# Recognizing a strand and loop surface on a META domain

A phenylalanine stands on a strand of the target, a META domain-containing protein from unclassified Mesorhizobium, with a loop running beside it. A 66-residue minibinder is modelled against this surface.

Target sequence: MLKMVTPSTEPTASVVDQLWLVDYIDGIGAIAAPQATFRVSGAGKAGGSGPCNTYFATAKLDGQTIAIRDIGSTYKACAPEVMAEEKALFDALAKAASYRVDAGKLIIVDKDGREILRFSAAS

Starting binder: DEELERRFAENVRWMLEEEGYEILEMEVELLRTSEGDFFFFRLRVRRDGEPFVNLYLFFRSVEELQ

In silico complex, binder last:
């Protein structure tokens, strides 16, 4: 069977059911460690590690639009800088308006077209 | 609030099923506090081939945190 592994063939298909590592968060900058994660399903669910708390949300992808709502998480405390990363992640997810895949990266932008999140695929 | 509870319950079910749990029972209660909204879950779950366990979990609603 021909393997059609191209990130640009079906934007939604290349995004859903893939574990993504968070590389960049608006308000924080580039993330080396600890990395949060993100997964979105075709059934309107999203979640991952924030990286302190486990989180979940309602997610809707339609074409290149993405809307993330109903964010909830566990409620444990981590070091202040980790908590700041997690808050920035949740704030950015709540602002998500559209997405694209570019050079194997998932990029989420806000309603003004600003890049607010960048992810790399976890292999 | 019943709709919000339902959506969170569906999301928690999805999260647990992604971790390999079968949900046998689930009850959710929304707790509105001055510190924000929390959901208390009482769950009975099982992994394939294992006895069931009871889980009691608190989740916060992020949009209700300042």
């Amino acid at each position: 069977m021909l393997k059609m592994v191209t990130p640009s063939t079906e934007p939604t298909a290349s995004v859903v059911d893939q574990l993504w590592l968070v590389d960049y968060i608006d308000g924080i900058g580039a993330i080396a460690a600890p990395q949060a994660t993100f997964r979105v399903s075709g059934a309107g669910k999203a979640g991952g590690s924030g990286p302190c708390n486990t989180y979940f949300a309602t997610a809707k992808l339609d074409g290149q639009t993405i809307a993330i709502r109903d964010i909830g998480s566990t409620y444990k405390a981590c070091a202040p800088e980790v908590m700041a990363e997690e808050k920035a992640l949740f704030d950015a997810l709540a602002k998500a308006a559209s997405y694209r895949v570019d050079a194997g990266k998932l990029i989420i932008v806000d309603k003004d077209g600003r890049e607010i999140l960048r992810f790399s695929a976890a292999s | 609030d019943e709709e919000l509870e339902r959506r969170f319950a569906e999301n928690v079910r999805w999260m647990l099923e992604e971790e390999g749990y079968e949900i046998l029972e689930m009850e959710v209660e929304l707790l509105r506090t001055s510190e924000g909204d929390f959901f208390f879950f009482r769950l009975r779950v099982r992994r394939d081939g294992e006895p069931f366990v009871n889980l009691y979990l608190f989740f916060r609603s992020v949009e209700e945190l300042q």

That phenylalanine is the target's F56. The binder's first helix lies across it, while the binder's third strand and following loop run along the target's loop from D70 to Y75. All structures here are computer models, and every effect on binding is predicted from them, not measured. Each design makes swaps in the working design, the best binder so far, and is compared with it.

## The helix face and the third strand

The first design carries E10W/W14Q/F38Y/R60Q. In the starting binder, E10 forms a salt bridge with target K45, and W14 lies against target S41, K45, A46 and G47. Binder F38 and R60 both touch target Y75, and R60 hydrogen-bonds to target S73. The predicted effect is strongly negative, and no reliable binding arrangement emerges. Losing the broad tryptophan surface may contribute, but the swaps cannot be judged separately.

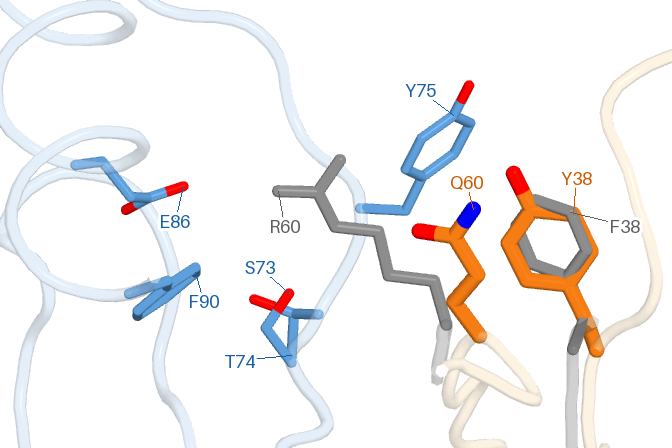
R60Q and F38Y, overlaid on the earlier pose near target S73, T74 and Y75, with old side chains gray, new ones orange and target residues blue. Throughout, dashed lines are the polar contacts of just the one model drawn; the discussion ignores those that don't recur across predictions.

V12M lengthens a helix side chain that rests on target F56. The swap is predicted to be harmless but brings no gain, so valine stays. Methionine meets the same ring, suggesting room for either nonpolar side chain.

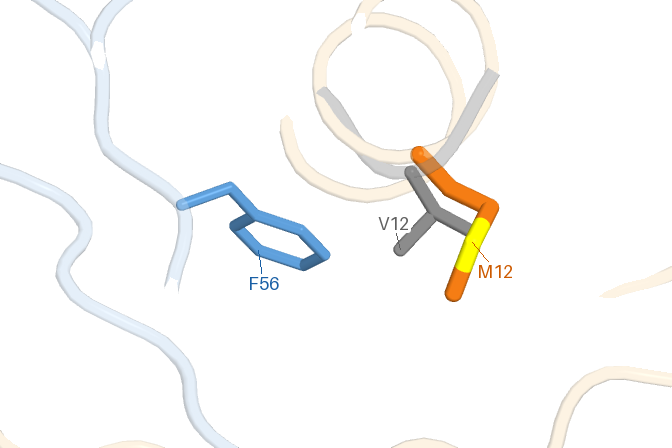
V12M beside target F56.

F59R puts a charge in the third strand, where phenylalanine contacts target F56, S73 and T74. It is predicted to be harmful and is dropped. R59 takes over binder R60's backbone hydrogen bond to target S73 and its contact with target Y75, while binder F58 inherits the old partners of F59. The strand appears to slip by one residue, perhaps because this patch suits a ring better than a charged group.

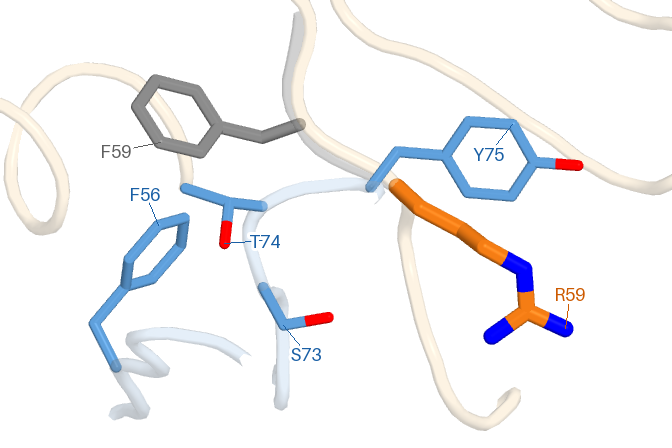
F59R with target F56, S73, T74 and Y75.

Next door, F58L replaces a ring that only grazes target T74. The predicted effect is positive, and leucine enters the working design. It makes no lasting contact with the target, so the contacts do not explain the gain.

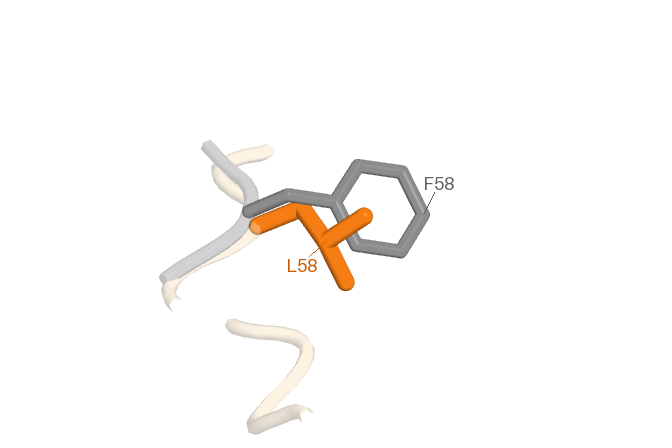
F58L, with no target residue near enough to show.

## The target's loop and the binder's outlying positions

V62I enlarges a binder loop residue that shares a backbone hydrogen bond with target I71 and nestles against target I71, G72 and F90. This swap is predicted to be harmful, and valine remains. Isoleucine keeps the bond and the I71 and F90 contacts but loses G72. The extra carbon may fit less comfortably in this particular design.

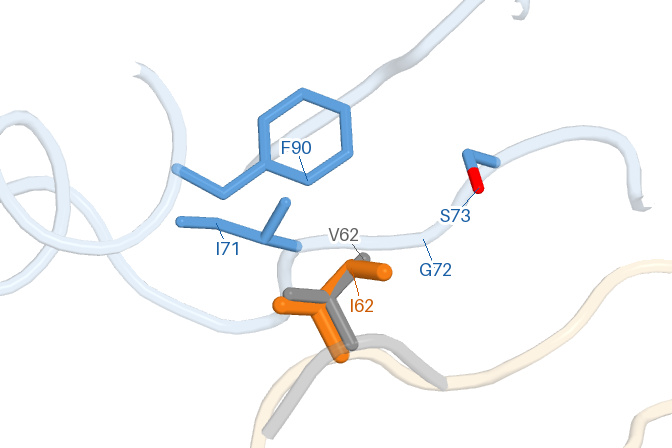
V62I among target I71, G72, S73 and F90.

R60K exchanges one positive residue for another. The arginine leans on target Y75 and bonds to target S73 both backbone to backbone and through a further hydrogen bond. The predicted effect is neutral, leaving the working design unchanged. Lysine retains the backbone bond and the Y75 contact, so the further bond seems dispensable.

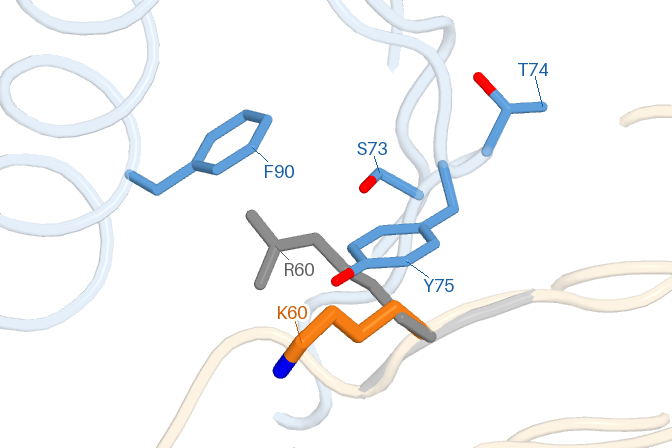
R60K near target S73, T74 and Y75.

I23V/L24E/F52I alters positions in the binder's first strand and a loop, none in regular contact with the target. Together the swaps are predicted to be harmless, though no better, and are not kept. The new residues also stay off the interface. Binder E63 comes close to the like-charged target D70, without an evident net cost.

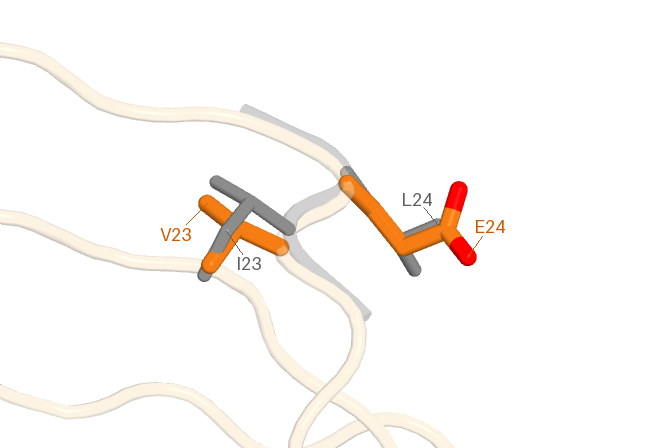
I23V and L24E, with no target residue close enough to draw.

## Around the central phenylalanine

E10Q/M15W/F59T changes the partner of target K45, a methionine lying on target T54 and F56, and the ring that meets target F56, S73 and T74. The combination is predicted to be very harmful and is set aside. The binder cannot be placed with confidence. Tryptophan might crowd target F56 from one side while threonine leaves it uncovered on another.

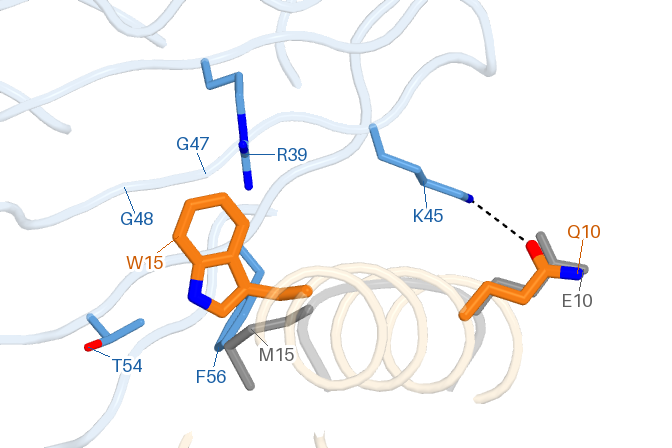
M15W and E10Q near target K45, T54 and F56.

In V12M/S61N/E63N, the old valine touches target F56, the serine brushes target I71 and G72, and the glutamate lightly meets target I68 through I71 and A94. The predicted effect is positive, and all three swaps are carried forward. M12 stays on target F56, and both asparagines make only glancing contact. Binder N11 gains a hydrogen bond to the backbone of target D70, and binder F59 reaches target G72. Since V12M alone is neutral, removing a negative charge near D70 is a plausible explanation, though not an isolated one.

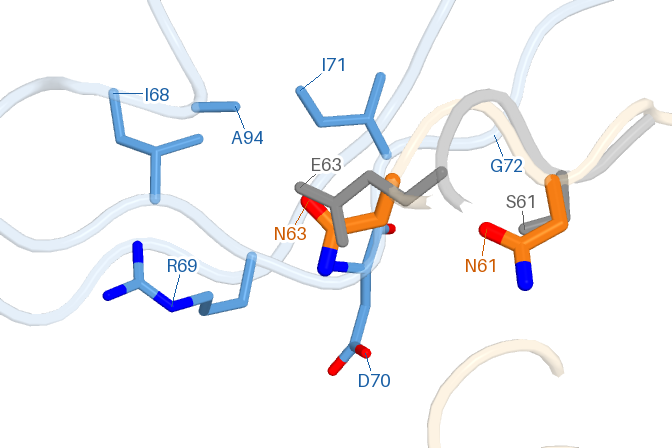
E63N and S61N beside target R69, D70, I71 and G72.

N11M/W14R/F59H/V62F spans helix, strand and loop. Binder N11 hydrogen-bonds to target K45 and the D70 backbone while touching target F56 and A57, and W14 covers target S41 and K45 through G47. Binder F59 meets target F56 and G72 through T74, and V62 sits against target I71 and F90. The predicted effect is sharply negative, with no dependable pose, and the working design stands. Lost hydrogen bonds, a positive charge beside K45 and altered packing could all play a part.

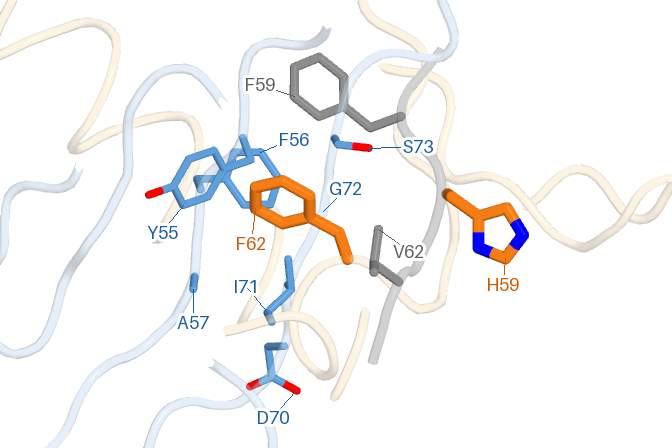
V62F and F59H, superimposed on the earlier pose near target F56, I71, G72 and S73.

F8L/F38L/L58F removes the ring touching target F56, D70 and I71 and the ring touching target Y75. It also restores phenylalanine where leucine now skims target S73 through Y75. This design is predicted to be very harmful to binding and is discarded. Its placement on the target is uncertain. It undoes a favorable swap, and the smaller leucines may also cover the target's aromatic residues poorly.

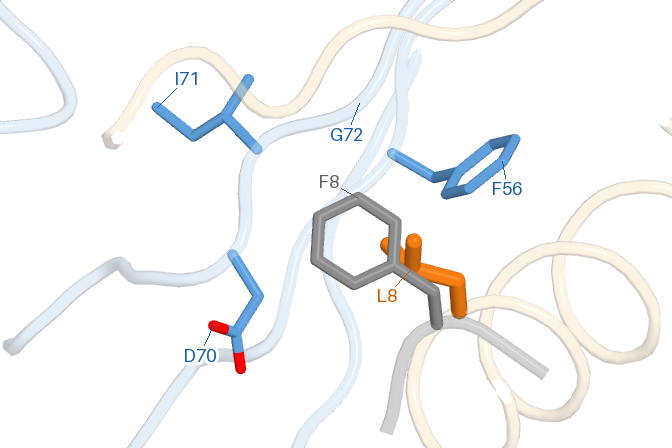
F8L with target F56, D70, I71 and G72.

## The polar rim and the supporting fold

E10A/E22R/R60K/V62I revisits two earlier swaps. Binder E10 pairs with target K45, E22 lies off the interface, R60 meets target S73 and Y75, and V62 meets target I71 and F90. The set is predicted to be helpful and joins the working design. A10 scarcely reaches K45, R22 stays clear, K60 preserves the arginine's contacts, and I62 adds one with target S73. The salt bridge to K45 thus appears unnecessary. Because V62I alone is unfavorable in an earlier design, either its effect depends on its surroundings or the other swaps outweigh it.

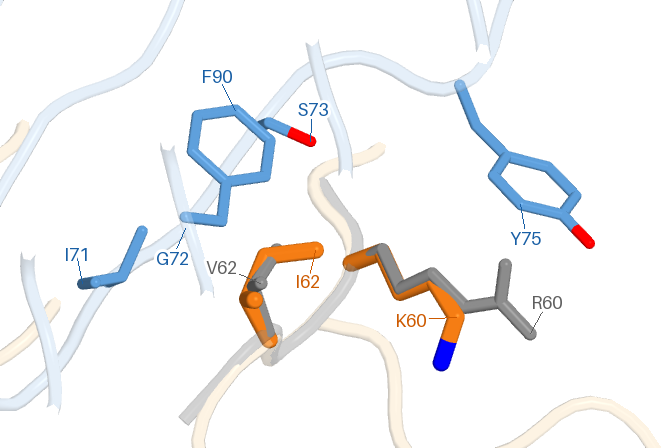
V62I and R60K against target I71, S73, Y75 and F90.

M26L/D48E/L65D changes strand and loop residues that have no persistent target contact. The predicted effect is positive, and these swaps are kept. The replacements likewise stay off the target, although binder I62 now touches target G72. An indirect adjustment of the fold is possible, but the contacts offer little explanation.

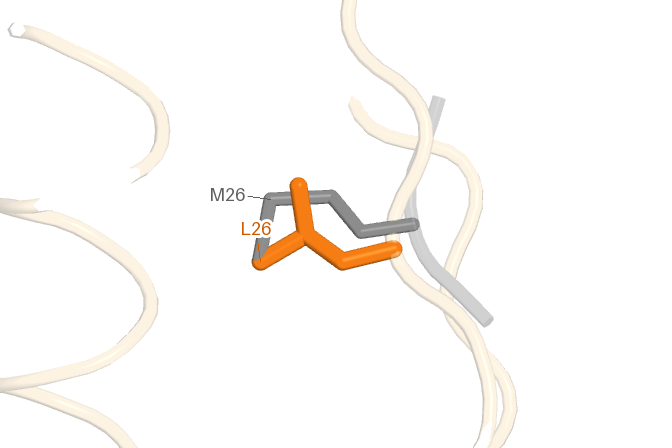
M26L, with no target residue within drawing range.

N11S/E18K/F59Y/K60E includes two charge reversals. Binder E18 forms a salt bridge with target R39, and K60 lies along target S73 and Y75. Binder N11 bonds to target K45 and D70, while F59 spans target F56 and the adjacent loop. A large negative effect is predicted, no trustworthy pose is found, and nothing is kept. Lysine could repel R39, serine may fall short of the asparagine's partners, and the tyrosine hydroxyl may lack room.

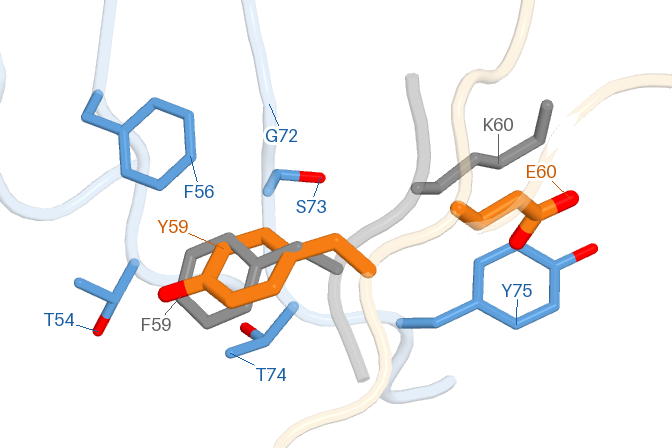
F59Y and K60E, placed on the earlier pose near target F56, S73, T74 and Y75.

R7K replaces a helix arginine that both lies against target D70 and forms a salt bridge with it. The swap is predicted to be harmful, so arginine stays. Lysine keeps the salt bridge but not the packing. Binder N11 also loses its bond to the D70 backbone, although binder F8 gains contact with target G72. Charge alone seems insufficient, and arginine's flat guanidinium group may help seat the helix.

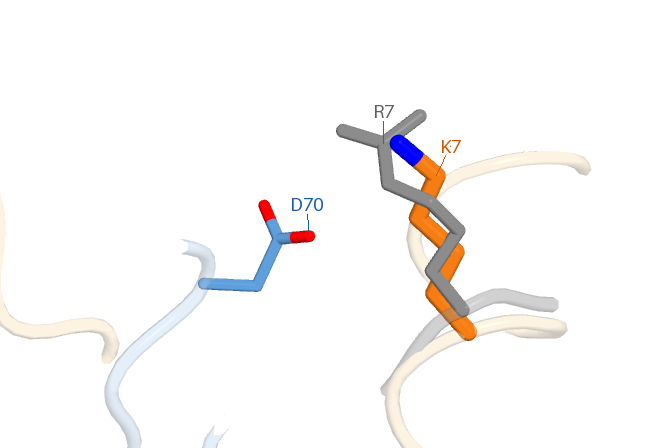
R7K facing target D70.

E18Q/L31I/N61V alters the salt-bridge partner of target R39, a strand residue off the interface, and an asparagine that just reaches target I71. Here the predicted effect is negative, and the swaps are dropped. Q18 only brushes R39, I31 stays clear, and V61 remains marginal. Binder N11 loses its hydrogen bonds to target K45 and D70, and I62 parts from target S73. A weakened polar network is a likely cause, though no single swap can be blamed.

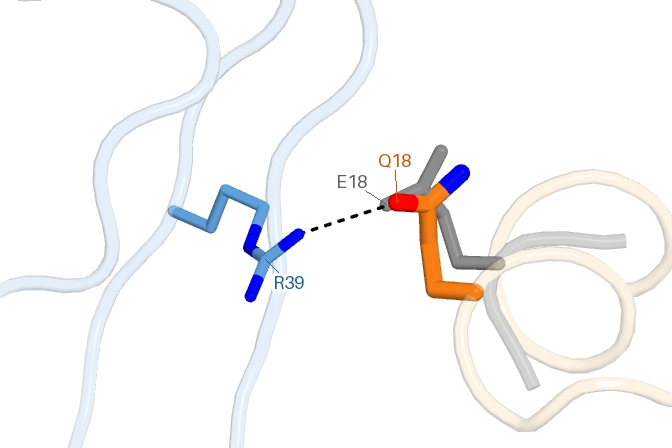
E18Q beside target R39.

N11V/M15L/F59N changes three binder residues that touch target F56. N11 also bonds to target K45 and D70, M15 meets target T54, and F59 lines target G72 through T74. The set is predicted to be severely harmful and is not adopted. No convincing complex results, possibly because valine cannot make the asparagine's hydrogen bonds and a small polar residue cannot replace the ring at position 59.

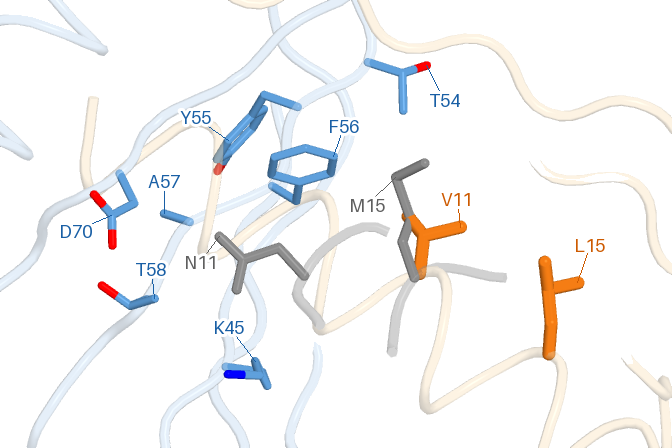
N11V and M15L, overlaid on the earlier pose near target K45, T54, F56 and D70.

## The whole interface

The best design overall is the one completed by M26L/D48E/L65D. Its predicted binding is far better than that of the starting binder, and its interface is modelled with confidence.

Final binder: DEELERRFAANMRWMLEEEGYRILELEVELLRTSEGDFFFFRLRVRREGEPFVNLYLLFKNINEDQ

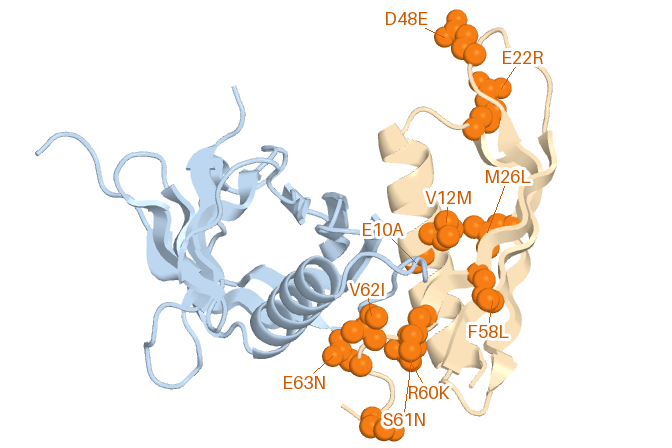
The final complex, with the target pale blue, the binder pale orange and side chains that differ from the start shown as orange spheres.

The predictions favor a nonpolar enclosure for target F56, built from binder F8, M15, F41 and F59, with valine or methionine at position 12. Binder W14 covers the target strand around K45, and F38 meets target Y75. Among these aromatic residues only F59 is tested alone, so the case for the others rests on modelled contacts and, apart from F41, combined swaps.

Along the target's loop, the favored designs keep backbone hydrogen bonds from binder position 60 to target S73 and from position 62 to target I71. Arginine or lysine serves at 60, and valine or, depending on context, isoleucine at 62. At the rim, the predictions favor arginine at 7 for target D70, asparagine at 11 for target K45 and the D70 backbone, and probably glutamate at 18 for target R39 and an uncharged residue at 63. They argue against arginine at 59, lysine at 7, and replacing several of the main aromatic and hydrogen-bonding side chains at once.